An aspartate on a loop of CutC, a copper homeostasis protein from Ligilactobacillus, stood out at this site: the starting antibody Fv met both its backbone and its charge.

Target, possibly one domain of the protein: MIFKDTRVNSLSELVNVIKQGTHRVTLKNHEATVSKGFMAEAIKYAHEHDVSVNVVINIPTETSYQYSDIEIKALEADIFEAQALGADSIEFLALNEDGSFDVETADQFLAACGGMEGTINLSNIQFTNDQLEKIAEWVEKKQISRVYTDNDSTDELIKLKEVLPNIVPATISLEAAEKLEFKQIQL

Starting Fv, with heavy (HC) and light (LC) chains each numbered sequentially: VH: EVQLVQSGAEVKKPGDSLKISCKGSGYNFTESLIGWVRQKPGKGLEWMGIIDLYLDEKRYSPSSLGQVSISVDKSISTAYLQWSSLKASDTAMYYCARSERPPYTGRPRRHYDYWGQGTLVTVSS VL: QSVLTQPPSVSAAPGQKVTISCSGSNSNFRYSRVSWYQQLPETAPKLLIYENNKRPSGIPDRFSGSKSGTSATLGITGLQTGDEADYYCGTNINFGLFVVFGTGTKVTVL

The predicted pose of the binder on its target:
């Protein structure tokens, strides 16, 4: 049986996917962090049904994931709130101006997690092989729980799994993920 | 009956490698997590790390990360704890312990319901 | 790294009650479920209490657990010489795989 993670934008979606047997919900308001009230009630309901809660931590910006200092402080506060409300994990990404992975900001976000698990989402970003190797080193060193991808190519997913064994596909079918021997899928 | 049976006591020197084992029986081994807990002489319990056998995910305590390796052979229902180079400070009793991981839930159980008998590792010059 | 604080020791005469506290320092502990483990001399730990207050089969009801906010308590009534052991609380930090044990409490039967 494959572990199902379902992205939801509303509490009604959350209730429906939990009743349908999702193992995790990923909370987002489009591409942004959900409100405190949404988060609190979502975590309460999910945990009553033994479902894990992953919270997207993001502020939409003109160039995605390139944050100013004030935005970084706001996102850190969102992470503290997710922790206080009992979330299980957070999902984020941070990029330097040159498009490379921003290790310093990522480490700052992980420090704010306390005991929550950290995850990153590489969707909609093209990384060079050298950049992926550096991401993989950081993922291993920091014990990152999951790395989400929107890659839908069988050959590319096999290569990504070799570099990032904890990668979770988000744009392939359940049947395809099972054939490729993924343990988790995001729906 | 659920059982966890660990390998026997070890006497080693600093710099030696070592791999100790924990074999589970009486349940579906892959529907569990296996944790490793050490207890240094006269001290309390210290969590070292865990493997989720359903998701194939590992976690280590900060003091264990980079110092030991957790692995599993699912075909013989056996988990391992391994050092490449032992230190005198590794002298301790090492326990494995089980937590349930039902495949239909998104959250594993939060307690260790069965423990191995322990493996005493003594590292001295 | 989080610390769960327990008193180092408690003692009482046979037949009396002892309580052992377990304190976490932050909001993570408030939402966590607590387990308790007994370690008799020279033996492996044994689960006494899980999910704050539930007993596994075979554990007598003179062992009880409770949790309120940032503090958890193990109670032992009708203290027996066989209860002389070390007692540890334990919890997961949030839902993650990280497990923290308390500092441990030695129970002495006088």
């Amino acid at each position: 049986m494959i572990f199902k993670d379902t992205r939801v934008n509303s509490l009604s979606e959350l209730v429906n996917v939990i009743k349908q047997g999702t193992h995790r919900v990923t909370l987002k308001n489009h591409e942004a962090t959900v409100s405190k009230g949404f988060m609190a009630e979502a975590i309460k309901y999910a945990h009553e049904h033994d479902v894990s809660v992953n919270v997207v931590i993001n502020i939409p910006t003109e160039t995605s994931y390139q944050y100013s200092d004030i935005e970084i402080k706001a996102l850190e506060a969102d992470i503290f709130e997710a922790q206080a409300l009992g979330a299980d994990s957070i999902e984020f990404l941070a990029l330097n101006e040159d498009g490379s992975f921003d290790v310093e900001t990522a480490d700052q976000f992980l420090a704010a997690c306390g005991g929550m698990e950290g995850t990153i989402n590489l969707s909609n970003i093209q990384f060079t092989n050298d950049q992926l190797e550096k991401i993989a080193e950081w993922v291993e060193k920091k014990q990152i729980s999951r790395v989400y991808t929107d890659n839908d190519s069988t050959d590319e997913l096999i290569k990504l799994k070799e570099v990032l064994p904890n990668i979770v596909p988000a744009t392939i079918s359940l049947e395809a993920a099972e054939k490729l021997e993924f343990k988790q899928i995001q729906l | 009956e659920v059982q966890l049976v660990q390998s026997g006591a070890e006497v080693k020197k600093p710099g030696d490698s070592l791999k100790i084992s924990c074999k589970g029986s009486g349940y579906n081994f892959t529907e569990s997590l296996i944790g490793w807990v050490r207890q240094k002489p006269g001290k309390g319990l210290e969590w070292m790390g865990i493997i989720d056998l359903y998701l194939d995910e590992k976690r280590y305590s900060p003091s264990s990360l980079g110092q030991v390796s957790i692995s599993v052979d699912k075909s013989i229902s056996t988990a391992y704890l391994q050092w490449s180079s032992l230190k005198a400070s590794d002298t301790a009793m090492y326990y494995c312990a089980r937590s349930e991981r039902p495949p239909y839930t998104g959250r594993p159980r939060r307690h260790y319901d069965y423990w191995g008998q322990g493996t005493l590792v003594t590292v001295s010059s | 790294q989080s610390v769960l604080t327990q008193p180092p020791s408690v003692s009482a005469a046979p037949g009396q009650k002892v309580t052992i506290s377990c304190s976490g320092s932050n909001s993570n502990f408030r939402y966590s479920r607590v387990s308790w483990y007994q370690q008799l001399p020279e033996t492996a730990p044994k689960l006494l209490i899980y999910e704050n207050n539930k007993r596994p089969s075979g554990i007598p009801d003179r062992f009880s657990g409770s949790k309120s906010g940032t503090s958890a308590t193990l109670g032992i009534t009708g203290l027996q010489t066989g209860d002389e052991a070390d007692y540890y609380c334990g919890t997961n930090i949030n839902f993650g795989l990280f497990v923290v044990f308390g500092t441990g409490t030695k129970v002495t039967v006088l």

That aspartate, Asp50, faced HC CDR3. HC CDR2 reached from the target's N-terminus to Glu117 and Ser145, while the LC lay near Gln83 and Gly115. All structures were computed, and each variant's effect was judged from a model's assessment of the interface, with nothing measured. Binder residues carry HC or LC below, and the rest are the target's.

HC G106R with LC N28I and L97F was predicted to be strongly deleterious. HC Gly106 had hydrogen bonded to Asp50, backbone to backbone, while LC Asn28 rested against Gln83 and LC Leu97 grazed Glu117. The model could not place the variant reliably, so its contacts were unknown.

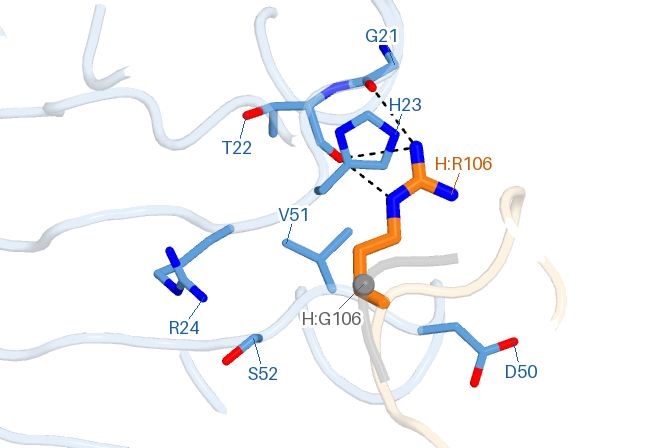
HC G106R near Asp50 and His23, with old side chains gray, new ones orange and target residues blue. In every panel, a dashed line is a polar contact in that particular model; the text goes by what most predictions agree on, which may be fewer bonds.

Pairing HC G106R with LC S27T also came out far behind in the prediction, again without a dependable pose. LC Ser27 had only brushed Gln83 and Ala84. The shared arginine was the likelier culprit, since glycine permits close backbone approaches that a long side chain can obstruct, but it was never tested alone.

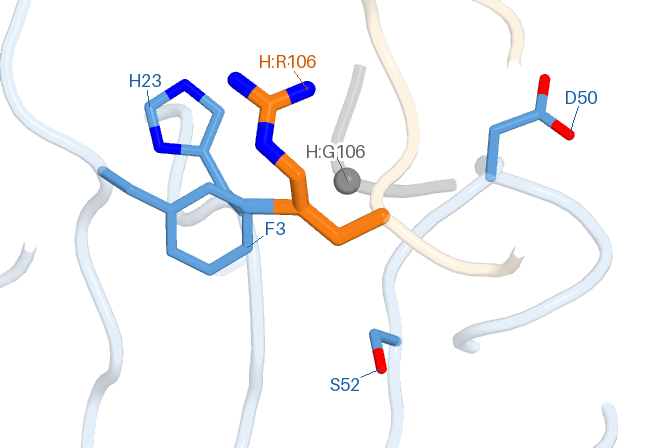
HC G106R with Phe3, His23, Asp50 and Ser52.

Three LC CDR3 mutations, I93L, F95Y and L97V, were together predicted to be neutral. LC residue 93 largely withdrew from Gly115, and LC residue 95 moved from Ser52 and Asp88 to Leu110, adding a backbone hydrogen bond with Gly114. LC Val97 met Gln143, while LC Asn28 lost Gln83. Gains and losses may have cancelled, and the starting design remained the incumbent.

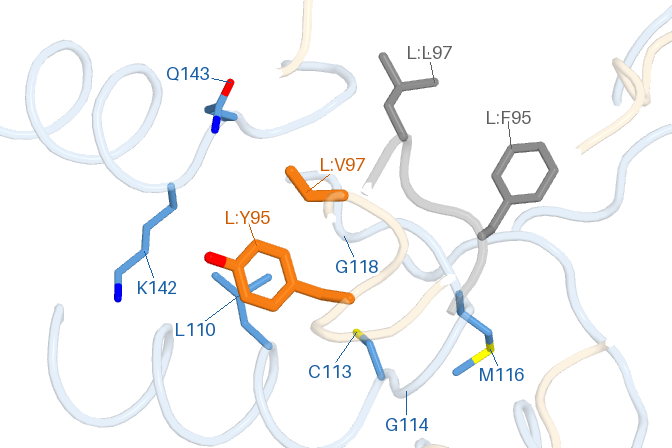
LC F95Y and L97V near Leu110, Gly114 and Gln143, with the old binder laid onto the new pose.

HC Y54F and L55E with LC S27R fell far behind in the prediction, with no trustworthy placement. HC Tyr54 had hydrogen bonded to the Met1 backbone, which phenylalanine's side chain cannot do. HC Leu55 had lain against Phe3 and Gln184, and a carboxylate would plausibly suit that aromatic neighbour poorly.

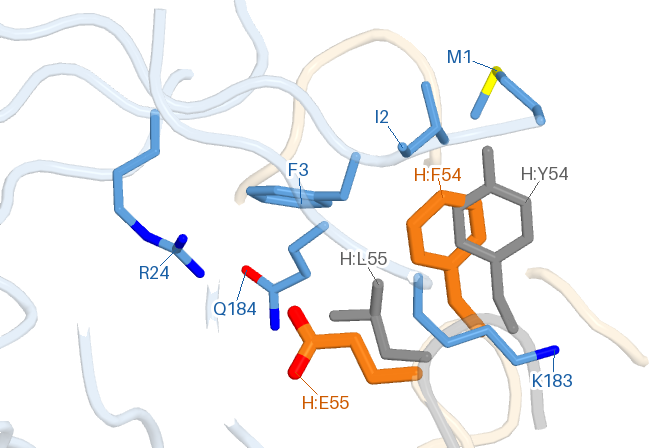
HC L55E and Y54F near Met1, Phe3 and Gln184.

The combination of HC R59E and R109M was predicted to be severely deleterious and left the pose unresolved. HC Arg59 had paired with Glu117 and hydrogen bonded to Ser145, and HC Arg109 had paired with Asp50. Removing both positive charges, and putting an acid near Glu117, probably spoiled the electrostatic match.

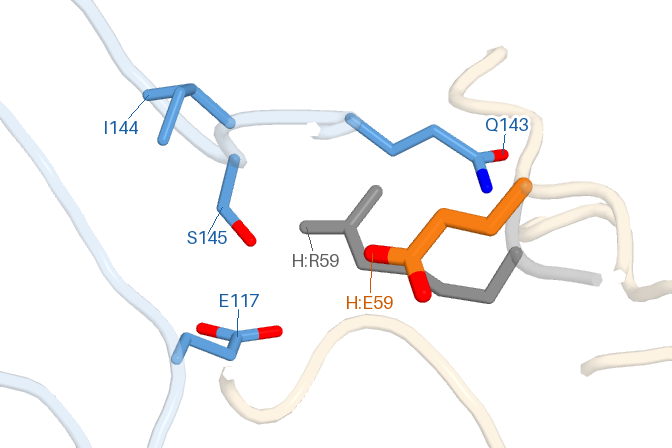
HC R59E beside Glu117, Gln143 and Ser145.

HC R107Y plus LC L97R came out behind in the prediction. HC Arg107 had stretched along His47, Asp50, Val51 and Ser52 and formed a salt bridge with Asp88, whereas tyrosine only skimmed Asp50 and Ser52. LC Arg97 gained a salt bridge to Glu117 but approached Arg24 and Arg146, so repulsion may have added to the cost.

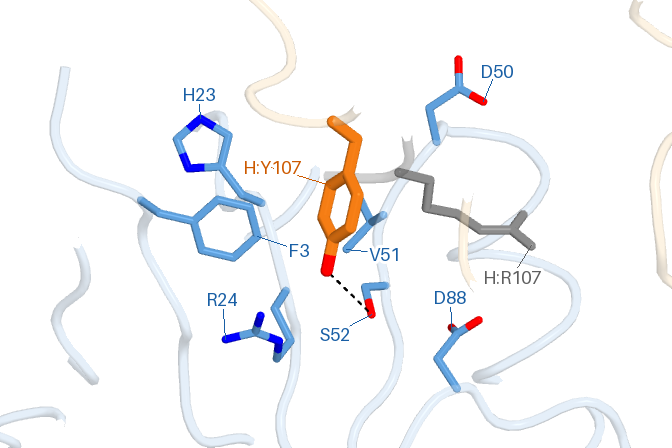
HC R107Y among Asp50, Val51, Ser52 and Asp88.

For HC D56T with P103A, the prediction was neutral. The salt bridge from HC Asp56 to Lys183 disappeared, and HC Ala103 made only glancing contact with Met1 and His23. That ion pair therefore seemed dispensable.

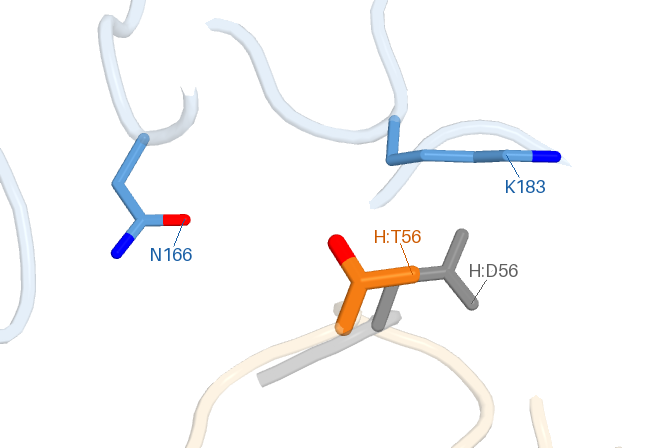
HC D56T near Asn166 and Lys183.

HC L55W and R59T were jointly predicted to be highly deleterious, and no credible pose emerged. Tryptophan may have crowded Phe3 and Gln184, while threonine lacked the reach and charge to pair with Glu117. Either could have been responsible.

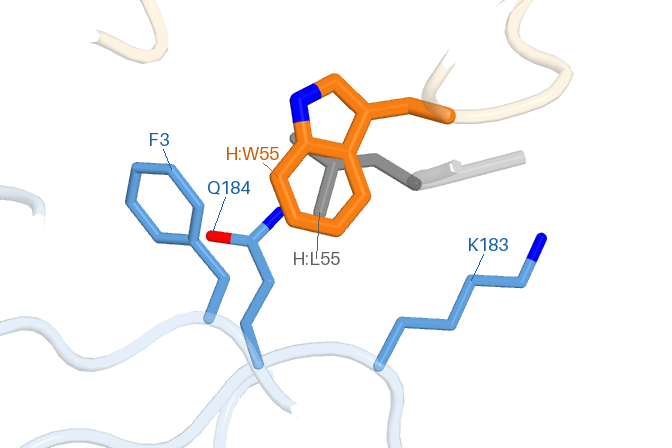
HC L55W beside Phe3, Lys183 and Gln184.

With HC L55Q and LC Y31F, the prediction stayed about level. Glutamine kept leucine's contacts and added a hydrogen bond to Gln184, suggesting that an uncharged, medium-sized side chain sufficed there. LC Phe31 settled against Ala84, Leu85 and Gly86, where tyrosine had just grazed Ala84, and HC Thr105 gained a hydrogen bond to Asp50. These extra contacts brought no net advantage.

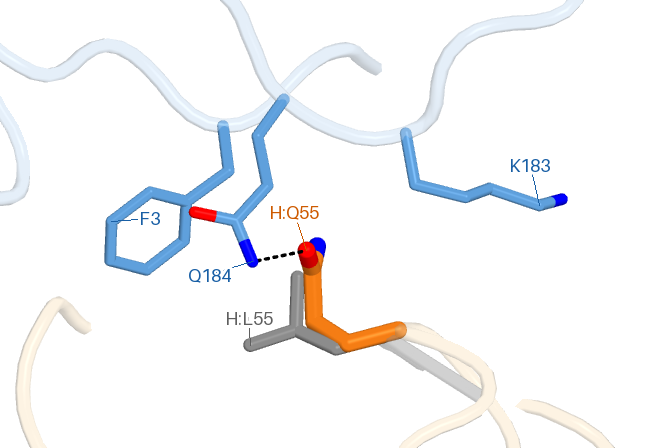
HC L55Q with Phe3, Lys183 and Gln184.

HC Y104S with R110K, both in CDR3, came out ahead in the prediction and became the incumbent. HC Tyr104 had brushed His23, and serine lightly touched both His23 and Met1. HC residue 110 held no stable contact before or after. The contacts did not explain the gain.

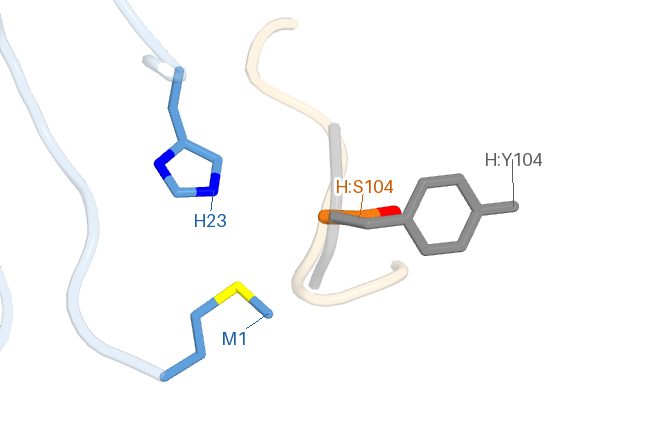
HC Y104S near Met1 and His23.

On that background, HC D56Q and P103M with LC L97F were predicted to be deleterious. HC residue 56 stayed marginal to Lys183, while HC Met103 pressed against Met1 and LC Phe97 against Glu117, both closer than before. HC Thr105 also gained contact with Asp50, and LC Asn28 and LC Gly96 formed hydrogen bonds to Gln83 and Gly115, respectively. The fuller interface left the setback unexplained.

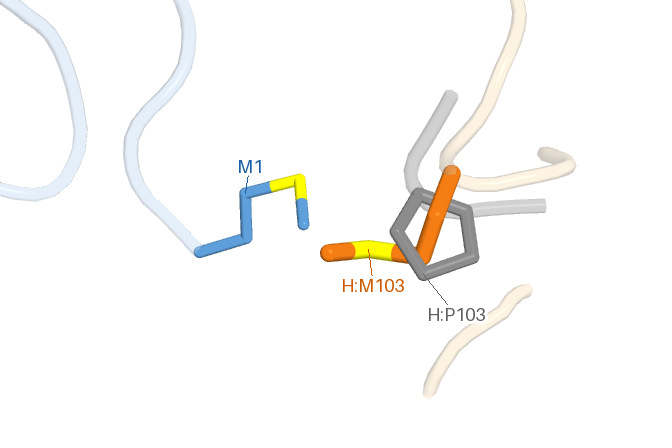
HC P103M next to Met1.

HC E57Q and Y112F with LC G96N were predicted to be beneficial and were carried forward. HC Glu57 had hydrogen bonded to Gln184 but sat near the like-charged Glu117. Glutamine bonded to the Ser145 backbone instead, and relief of repulsion was a plausible contribution, though not an isolated one. HC residue 112 had no lasting target contact, and LC residue 96 shifted its light touch from Gly115 and Glu117 to Lys142 and Gln143. HC Asp56 regained its salt bridge, while HC Tyr60 lost its packing against Gln143.

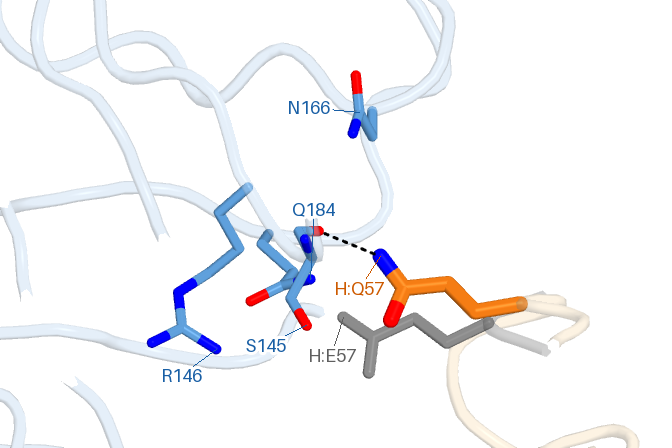
HC E57Q near Ser145, Arg146 and Gln184.

HC R59P, R107Q and K110Q landed far behind that incumbent in the prediction. Proline gave up hydrogen bonds to Gln143 and Ser145. HC Gln107 kept Ser52 and a hydrogen bond to Asp88 but lost the salt bridge and the contacts with His47, Asp50 and Val51. HC Gln110 dropped a bond that lysine had by then made to the Gly115 backbone. These losses probably outweighed a new contact between LC Tyr31 and Leu85.

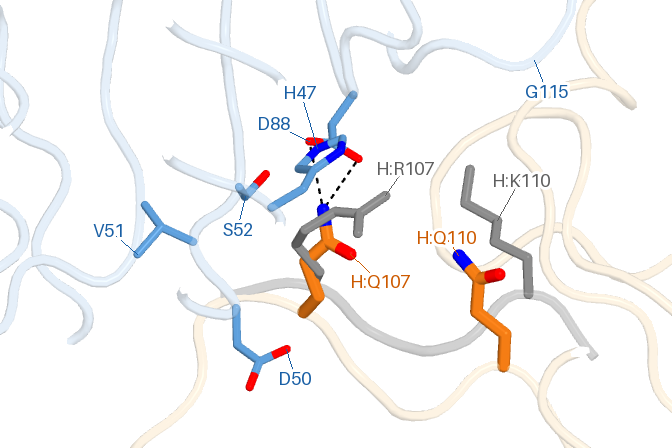
HC R107Q and K110Q with His47, Asp50, Asp88 and Gly115.

HC H111Y with LC R30Q and S32G came out ahead in the prediction and was kept. None of these positions touched the target consistently, before or after. Elsewhere, HC Arg59 recovered its Glu117 salt bridge, LC Phe95 met Cys113, and LC Asn96 hydrogen bonded to the Lys142 backbone. The effect may have been indirect, through loop shape.

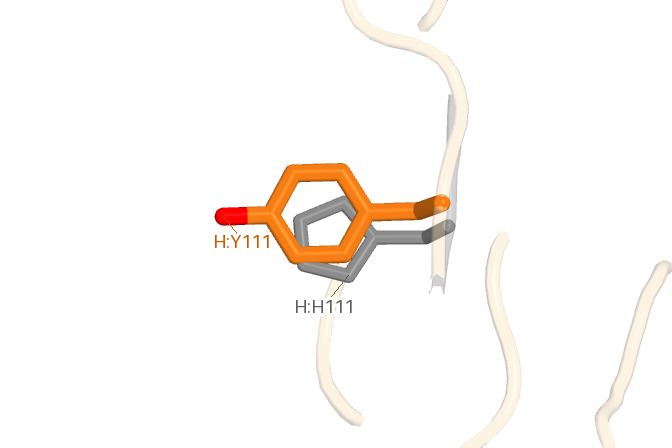
HC H111Y, with no target residue close enough to be drawn.

That variant was the best overall, with a confidently modelled interface and a large predicted advantage over the start. It carried HC E57Q, Y104S, R110K, H111Y and Y112F, plus LC R30Q, S32G and G96N.

Final sequence: VH: EVQLVQSGAEVKKPGDSLKISCKGSGYNFTESLIGWVRQKPGKGLEWMGIIDLYLDQKRYSPSSLGQVSISVDKSISTAYLQWSSLKASDTAMYYCARSERPPSTGRPRKYFDYWGQGTLVTVSS VL: QSVLTQPPSVSAAPGQKVTISCSGSNSNFQYGRVSWYQQLPETAPKLLIYENNKRPSGIPDRFSGSKSGTSATLGITGLQTGDEADYYCGTNINFNLFVVFGTGTKVTVL

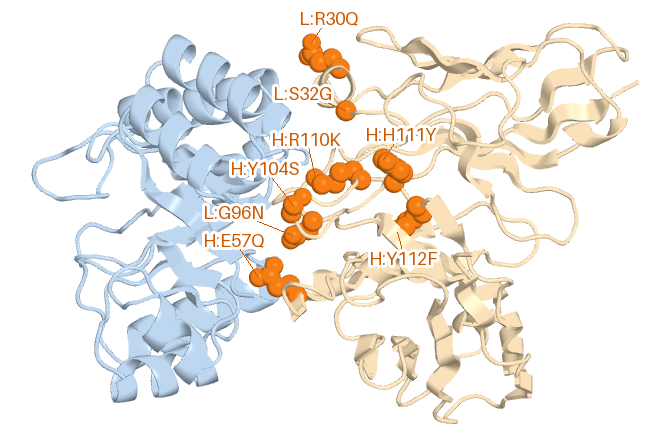
The final complex, with the target pale blue, the binder pale orange and side chains differing from the start as orange spheres.

The predictions favored keeping positive charge opposite the target's acids: HC Arg59 for Glu117, HC Arg107 for Asp88 and HC Arg109 for Asp50, with HC Gly106 allowing a close backbone approach. They also favored an uncharged amide at HC 57 beside Ser145, tyrosine at HC 54 for the Met1 backbone, leucine or glutamine at HC 55 against Phe3, and an aromatic at LC 95 near Leu110.

Variants that replaced those arginines, enlarged HC 106, put an acid or bulky ring at HC 55, or placed a large side chain at LC 97 all fared worse. Because mutations always came in groups, each of these preferences remained an inference. Extra contacts alone did not ensure a predicted gain, and the improvements came from adjusting the surroundings while leaving the central residues intact.